Side-chain recognition between a nanobody and a Francisellaceae arginine repressor

Target, arginine repressor: MSNQDIEYDLQQLILSKEFSSQNDMCNILYQLGYKVSQSKVNRLLKKVGAIKVKNSKGILVYKIPNEPAPPMITDNIGSLITSIKANEVMVTIETAPGSAQLIARVLDYNKKSFEIIGIVAGDDTLFISPSSIKNINKLQKNIENFLLSK

Starting nanobody: EVKLVESGGGLVQPGGSLRLSCAASGRTDNIHIIGWYRQTPGKQRDLVAGIFSDGRTKYGDSVKGRFTISRDNTKNTVYLQMNSLKPEDTAVYYCAAILFGDGVRDYSVYWGQGTQVTVSS

The predicted pose of the binder on its target:
Amino acid sequence: MSNQDIEYDLQQLILSKEFSSQNDMCNILYQLGYKVSQSKVNRLLKKVGAIKVKNSKGILVYKIPNEPAPPMITDNIGSLITSIKANEVMVTIETAPGSAQLIARVLDYNKKSFEIIGIVAGDDTLFISPSSIKNINKLQKNIENFLLSK
Amino acid sequence: EVKLVESGGGLVQPGGSLRLSCAASGRTDNIHIIGWYRQTPGKQRDLVAGIFSDGRTKYGDSVKGRFTISRDNTKNTVYLQMNSLKPEDTAVYYCAAILFGDGVRDYSVYWGQGTQVTVSS
């Protein structure tokens, strides 16, 4: 079987289920007729652009971004944030100068997990429009946990 | 849990045809991949054909163009039509299902009992 077939099947696995383990993906690829090592699977994951991101339950899982080259989540991304506040209708994040677009891109990549319908970012401020205002305080807390935790 | 029951194996002459059936029962709504594998003594099980929940099919290189996998969702049954059989197709054929589920493990694999296919004159 070709490397193109392996890449396609790996992509489809990641799109169909959240995986936290490379070994589990390797075992399924073996069941699909591929004779691949875990090191080969690791290289394939990098090639298809899969990254580990936290899901809504705080678990690191593999995802393939819908956009080119998604932002990396690092331990220091929270240092760029000066405040996170909410009113009755939206969440507002203030950032270091020039950082709002980065924070917005990270949140936009995960917006289905956060129940966000839109994000507008300037230079040092971003506005987050929720799917429902009934859960605005939960949305604020989820964003804080995602951006400010290790 | 899923139970898989194979049928349709047997002895056939080279160039002949067989149709294998795999009846699935139990929690079949979680099956993401179901298909056929074969094993000769001393070798690992090799994929023969698989069908995904979205209808996509996959074939091993040695059987492309000769074997066809199909599914009847109303009967929860997967078929393998094997045409132009060759002596190298002689093996035990297993039905298997891969389910994505909850918990610590991301997936489960269930196997049938196997059915012998022998291609010889």
């Amino acid at each position: 079987m070709s490397n193109q077939d392996i890449e396609y099947d790996l992509q489809q696995l990641i799109l169909s289920k959240e995986f936290s383990s490379q070994n589990d993906m390797c075992n399924i690829l073996y069941q699909l007729g591929y004779k691949v090592s875990q090191s080969k699977v690791n290289r394939l994951l990098k090639k298809v652009g899969a990254i580990k991101v936290k899901n809504s339950k705080g678990i690191l899982v593999y995802k393939i971004p819908n956009e080119p080259a998604p932002p990396m989540i690092t331990d220091n991304i929270g240092s760029l944030i000066t405040s996170i506040k909410a009113n009755e209708v939206m969440v507002t994040i203030e950032t270091a100068p020039g950082s709002a677009q980065l924070i917005a891109r990270v949140l936009d990549y995960n917006k289905k997990s956060f129940e966000i319908i839109g994000i507008v970012a300037g230079d040092d401020t971003l506005f987050i429009s929720p799917s429902s205002i009934k859960n605005i305080n939960k949305l604020q807390k989820n964003i804080e946990n995602f951006l400010l935790s290790k | 849990e899923v139970k898989l029951v194979e049928s349709g194996g047997g002895l056939v002459q080279p160039g002949g045809s067989l149709r294998l059936s795999c009846a699935a029962s139990g929690r079949t709504d979680n099956i993401h991949i179901i298909g056929w594998y074969r094993q000769t003594p001393g070798k690992q099980r090799d994929l023969v054909a698989g069908i995904f929940s979205d209808g996509r099919t996959k074939y091993g290189d040695s059987v492309k163009g000769r074997f066809t996998i199909s599914r009847d969702n109303t009967k929860n049954t997967v078929y393998l039509q094997m045409n132009s059989l060759k002596p190298e197709d002689t093996a035990v054929y297993y039905c298997a299902a891969i389910l994505f589920g909850d918990g610590v493990r991301d997936y489960s694999v269930y196997w049938g009992q196997g059915t012998q296919v022998t291609v010889s004159s």

The site is largely helical. Target Leu13, Ile28 and Leu32 offer a nonpolar surface, bordered by the acids Asp9 and Asp24 and by loops bearing Lys17, Glu18, Phe19 and Lys35. The nanobody meets it with all three complementarity-determining regions (CDRs) and part of its framework. Numbering is sequential along each chain and follows no antibody scheme.

All structures and outcomes here come from computational prediction, with no experimental measurement behind them. Each mutant is made from, and compared with, the best nanobody so far, called the reference.

1. The mutation arginine 56 to methionine replaces a CDR2 residue that lies against target Tyr8 and forms a salt bridge with Asp9. Predicted affinity decreases relative to the reference. No reliable binding arrangement emerges, plausibly because methionine cannot pair with the acid.

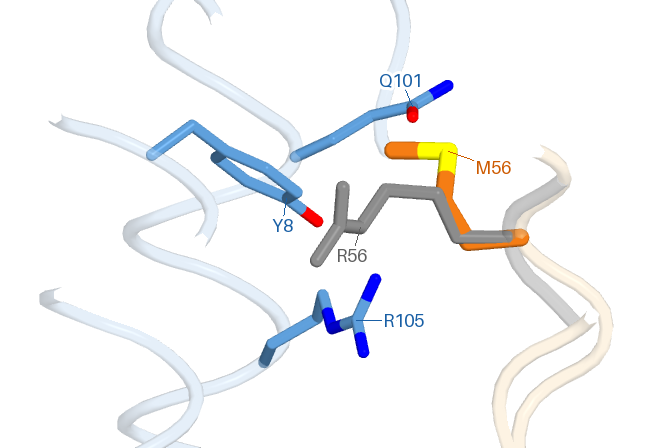
Arginine 56 to methionine, with the old binder laid onto the new pose: old side chain gray, new one orange, and target Tyr8, Gln101 and Arg105 blue. Here and below, any dashes link polar atoms that lie close in one sampled model; a bond that most other predictions lack is treated as absent in the text.

2. Lysine 58 to isoleucine alters another CDR2 partner of target Asp9, one that also touches Met1 and Leu32 and hydrogen-bonds to Tyr34. In the modelled complex, the mutant binds less favorably. Its placement is uncertain, and the lost amino group is a likely cause.

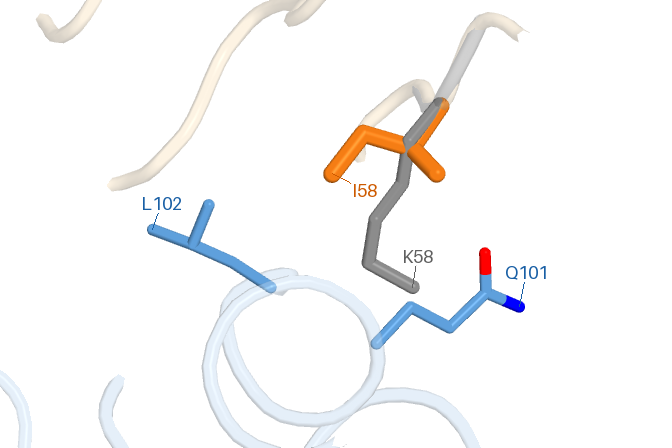
Lysine 58 to isoleucine, with the old binder overlaid on the new pose beside target Gln101 and Leu102.

3. Arginine 105 to glycine removes a CDR3 side chain that has no consistent partner on the target. On this prediction, binding becomes much stronger, and the mutant is the new reference. Gly105 makes a backbone-to-backbone hydrogen bond with target Glu18. Glycine's small size and flexibility probably let the two loops draw together.

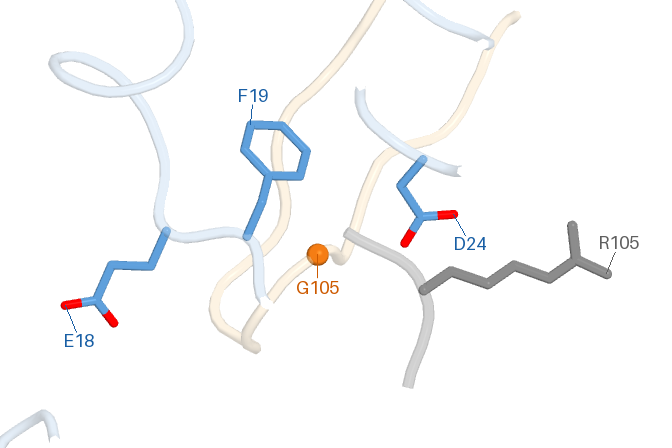
Arginine 105 to glycine, with the old binder overlaid on the new pose beside target Glu18, Phe19 and Asp24.

4. This CDR3 mutant combines glycine 101 to glutamate, aspartate 102 to glutamine and valine 104 to histidine. The Gly101 backbone hydrogen-bonds to target Lys17, which Asp102 grazes, while Val104 nestles among target Glu18, Phe19, Ser20, Ile59 and Val61. As computed, it looks like a large step backward. No dependable pose remains, and the three effects cannot be separated.

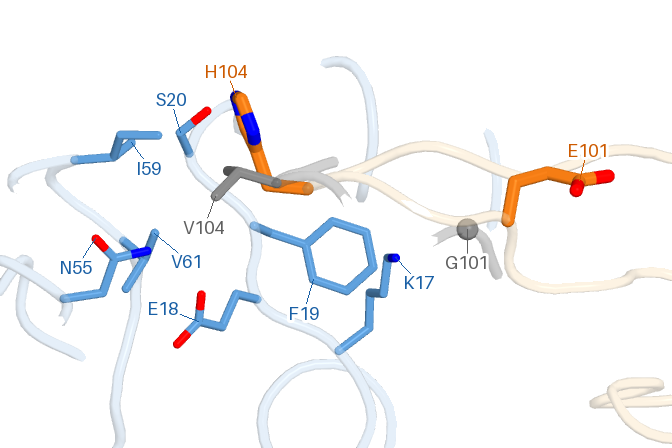
Valine 104 to histidine and glycine 101 to glutamate, with target Lys17, Glu18, Phe19, Ile59 and Val61.

5. Lysine 58 to valine accompanies valine 104 to tyrosine and aspartate 106 to tryptophan. Lys58 pairs with target Asp9, Val104 occupies the patch around target Phe19, and Asp106 skims target Lys17. With these mutations, the complex is expected to be far less stable. Its geometry is unresolved, so lost charge pairing and crowding in CDR3 are only possibilities.

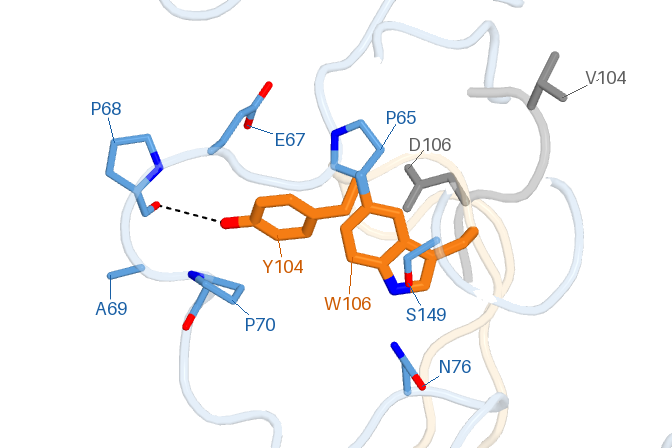
Valine 104 to tyrosine and aspartate 106 to tryptophan, with the old binder overlaid on the new pose near target Pro65, Glu67, Pro68 and Pro70.

6. Lysine 58 to leucine and valine 104 to asparagine revisit the contacts at target Asp9 and Phe19, while tyrosine 107 to threonine removes a CDR3 ring from target Asp24 and Ile28. Predicted affinity falls sharply. The nanobody finds no convincing position, perhaps because three separate contact points change at once.

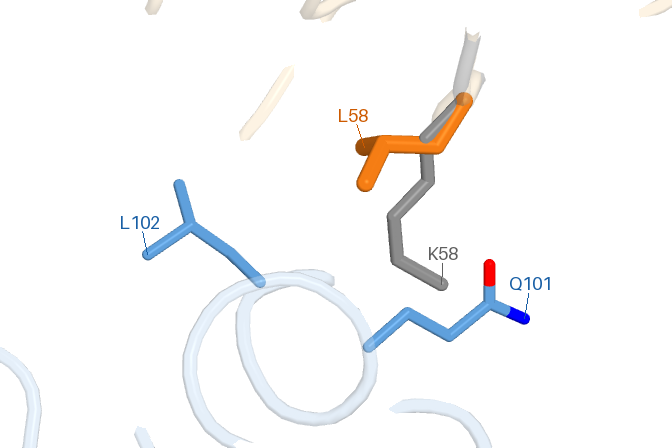
Lysine 58 to leucine, with the old binder overlaid on the new pose beside target Gln101 and Leu102.

7. Phenylalanine 100 to leucine shrinks a CDR3 residue resting on target Leu13, Ser16, Lys17 and Phe19. The modelled mutant binds less favorably. Leucine keeps the other partners but misses Phe19, and binder Tyr37 loses its packing against target Gln31. The broader ring appears to cover this surface better.

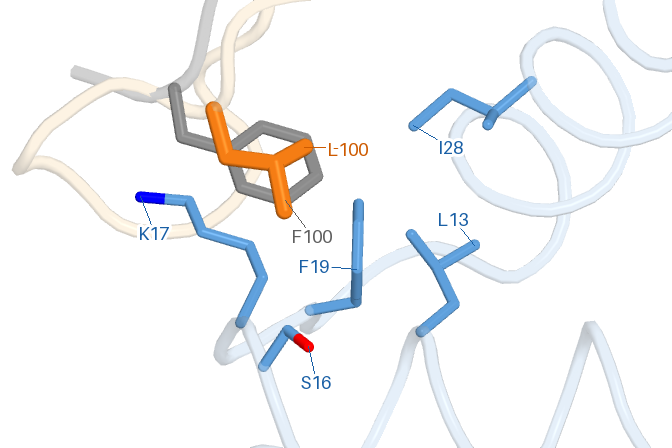
Phenylalanine 100 to leucine, with target Leu13, Ser16, Lys17, Phe19 and Ile28.

8. Aspartate 102 to threonine removes a CDR3 charge in glancing contact with target Lys17. Binding is predicted to be about the same, and the reference stands. Threonine touches the lysine just as lightly, suggesting that the acid contributes little.

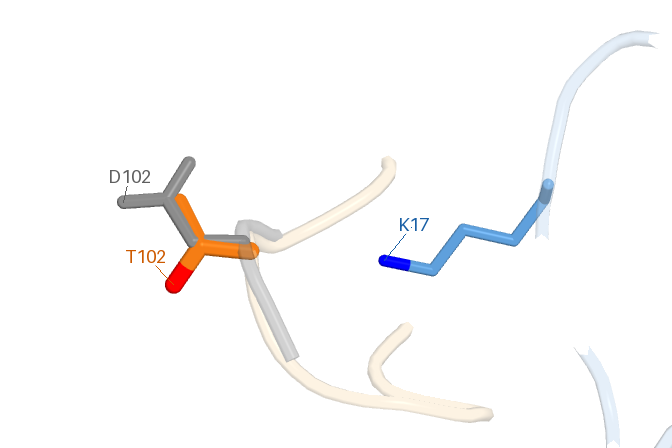
Aspartate 102 to threonine, with target Lys17.

9. Glycine 105 to lysine adds a side chain where the CDR3 backbone bonds to target Glu18. In the prediction, this looks like a setback. That bond disappears, and Lys105 only brushes target Asp24. Binder Gly103 loses target Lys17 and binder Val104 loses Glu18 and Phe19, although binder Asp106 gains contacts with target Phe19, Ser20 and Ser21. Like arginine, lysine seems to keep the loop from seating well.

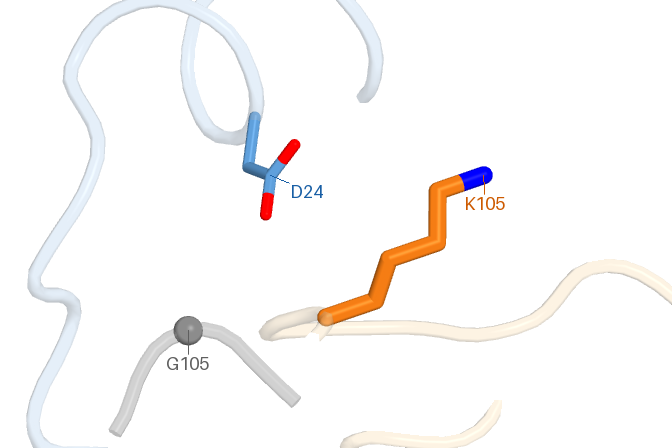
Glycine 105 to lysine, with the old binder overlaid on the new pose beside target Asp24.

10. Histidine 32 to asparagine joins arginine 56 to tryptophan and valine 104 to glutamate. His32 in CDR1 just reaches target Ser16, Arg56 pairs with target Asp9, and Val104 sits against the target's Phe19 patch. Once the binder acquires all three, the computed complex is much less stable. No trustworthy pose results; a lost salt bridge and a charge facing nonpolar residues could both contribute.

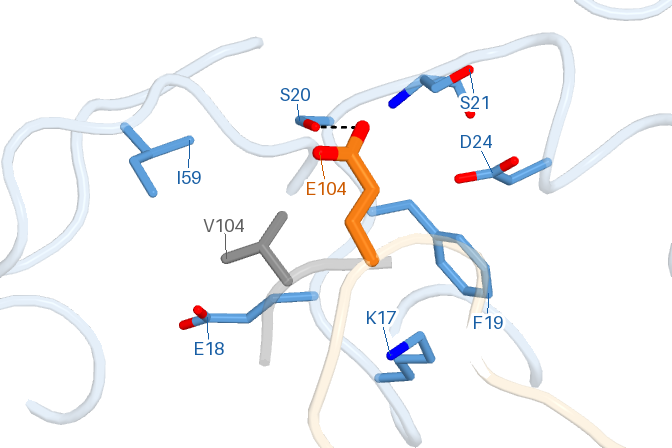
Valine 104 to glutamate, with target Lys17, Glu18, Phe19, Ser20 and Ile59.

11. Arginine 56 to glycine deletes the side chain that meets target Tyr8 and Asp9. Computed affinity drops steeply. Gly56 has no lasting contact with the target. Together with the methionine mutant, this suggests that the position needs both reach and positive charge.

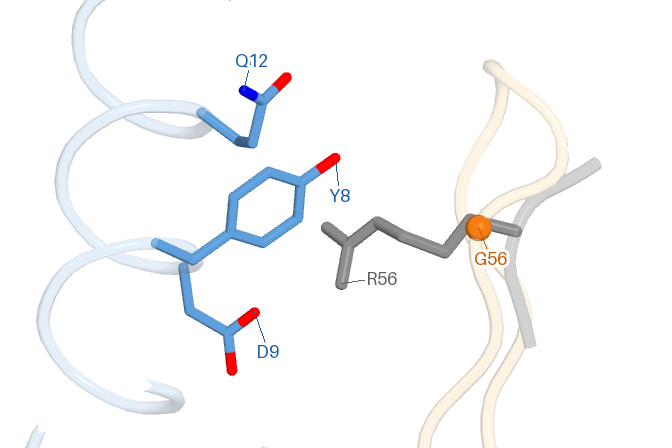
Arginine 56 to glycine, with target Tyr8, Asp9 and Gln12.

12. Histidine 32 to tyrosine enlarges the CDR1 ring that grazes target Ser16. In the modelled complex, the mutant binds more favorably and becomes the reference. Tyr32 lies against both Leu13 and Ser16 of the target, probably burying nonpolar surface beyond the reach of histidine.

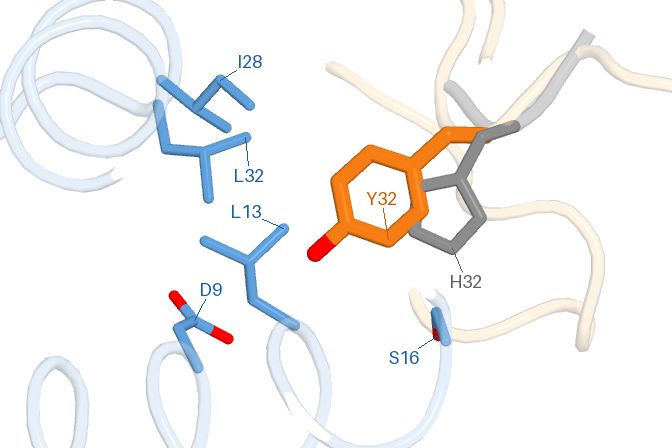
Histidine 32 to tyrosine, with target Asp9, Leu13, Ser16, Ile28 and Leu32.

13. Phenylalanine 100 to leucine recurs in the new reference, where the ring rests on target Ser16 and Lys17. On this prediction, binding is weaker. Leucine keeps both partners, and the backbone of binder Asp102 gains a hydrogen bond to Lys17, so the contacts do not explain the decline.

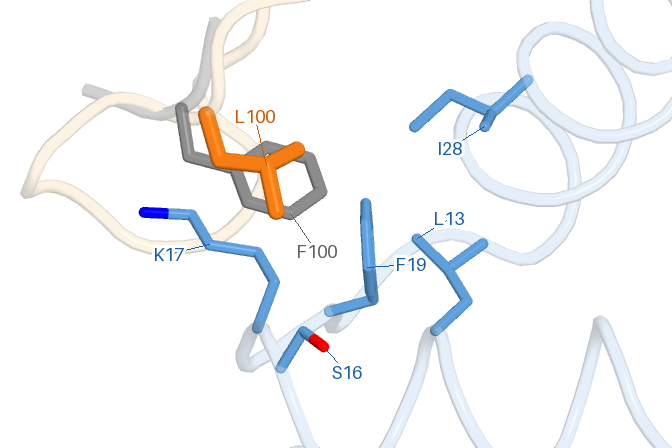
Phenylalanine 100 to leucine, shown with target Leu13, Ser16, Lys17, Phe19 and Ile28.

14. Tyrosine 107 to arginine puts a positive charge in place of the ring lying on target Asp24 and Ile28. The predicted result looks like a major setback. Arg107 finds no stable partner, not even Asp24, and the nanobody shifts. Its Tyr32 moves from target Leu13 and Ser16 to Asp9 and Gln12, and its Leu47 leaves target Leu32. The ring at 107 may help set the orientation of the whole binder.

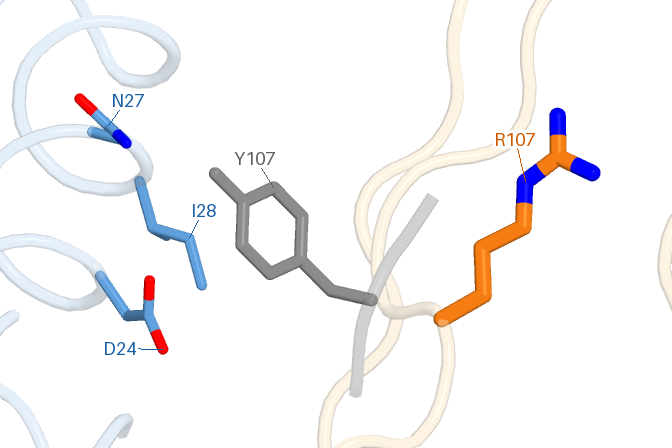
Tyrosine 107 to arginine, with target Asp24, Asn27 and Ile28.

15. Isoleucine 33 to phenylalanine and isoleucine 34 to threonine, both in CDR1, come with aspartate 102 to glycine. Ile33 touches target Leu32, Ile34 has no regular target partner, and Asp102 skims target Lys17. With these mutations, the complex is expected to be more stable, and all three enter the reference. Phe33 still meets Leu32, Thr34 stays out of contact, and Gly102 remains marginal. Binder Val109 now reaches target Gln31, while binder Lys58 trades packing against target Leu32 and Tyr34 for a hydrogen bond to the Leu32 backbone. A subtle resettling may explain the gain, but no single mutation can be credited.

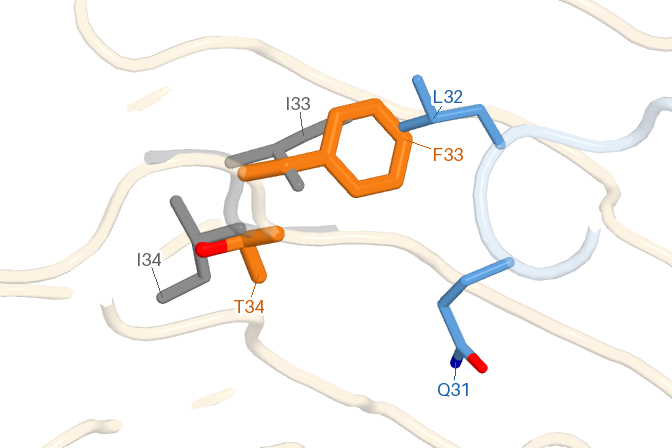
Isoleucine 33 to phenylalanine and isoleucine 34 to threonine, with target Gln31 and Leu32.

16. Tyrosine 59 to valine trims a CDR2 residue in faint contact with target Met1. Predicted affinity roughly matches that of the reference, which is retained. Val59 has no persistent target contact, and binder Lys58 swaps its hydrogen bond to target Leu32 for packing. Position 59 appears peripheral.

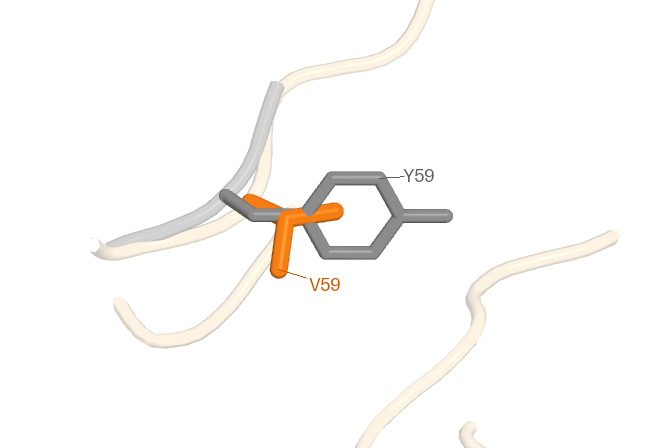
Tyrosine 59 to valine, with no target residue near enough to draw.

17. This mutant carries tyrosine 32 to phenylalanine, glycine 103 to leucine and tyrosine 107 to asparagine. Tyr32 covers target Leu13 and Ser16, the Gly103 backbone bonds to target Lys17, and Tyr107 rests on target Asp24 and Ile28. As modelled, it binds far less favorably. Phe32 meets target Gln12 and Leu13, Leu103 meets target Glu18, and Asn107 is disengaged. The nanobody shifts, gaining backbone hydrogen bonds to target Ser16 and Lys17 but losing framework bonds to target Gln31 and Lys35. The movement echoes the arginine mutant at 107, which suggests a role for the missing ring without isolating it.

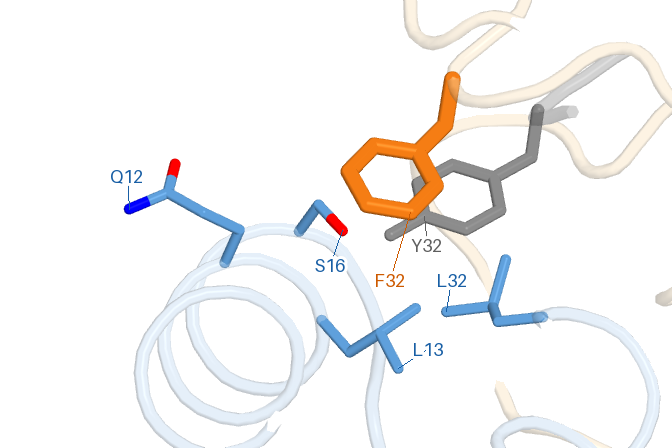
Tyrosine 32 to phenylalanine, with target Gln12, Leu13, Ser16 and Leu32.

The best design overall is mutant 15, which has a confidently modelled interface and is predicted to bind far better than the start. It carries histidine 32 to tyrosine, isoleucine 33 to phenylalanine, isoleucine 34 to threonine, aspartate 102 to glycine and arginine 105 to glycine.

Final nanobody: EVKLVESGGGLVQPGGSLRLSCAASGRTDNIYFTGWYRQTPGKQRDLVAGIFSDGRTKYGDSVKGRFTISRDNTKNTVYLQMNSLKPEDTAVYYCAAILFGGGVGDYSVYWGQGTQVTVSS

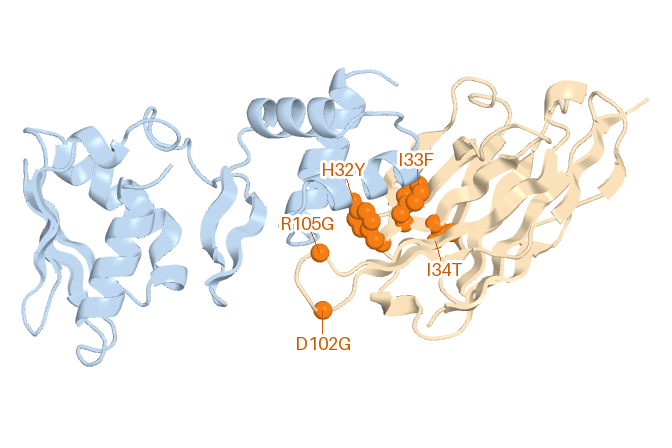
The final complex, with the target pale blue, the binder pale orange and the side chains that differ from the start as orange spheres.

Against this target, the predictions favor long, positive side chains at binder positions 56 and 58, where arginine and lysine converge on target Asp9. They favor aromatic rings across the helical surface: binder Tyr32 and Phe100 on target Leu13 and Ser16, and binder Tyr107 on target Asp24 and Ile28. Binder Phe33, Leu47 and Phe52 surround target Leu32, and framework Tyr37, Gln44 and Asp46 add polar bonds, although none of these six is tested alone.

In CDR3, the favored design presents backbone to target Lys17 and Glu18 through glycines 101, 103 and 105, and sets the compact Val104 against target Phe19, Ile59 and Val61. The evidence is direct for binder position 105, whereas 101, 103 and 104 change only in combination. Binder positions 59 and 102 tolerate some variation. The predictions disfavor neutral replacements at 56 or 58, a long basic side chain at 105, and loss of the ring at 100 or 107.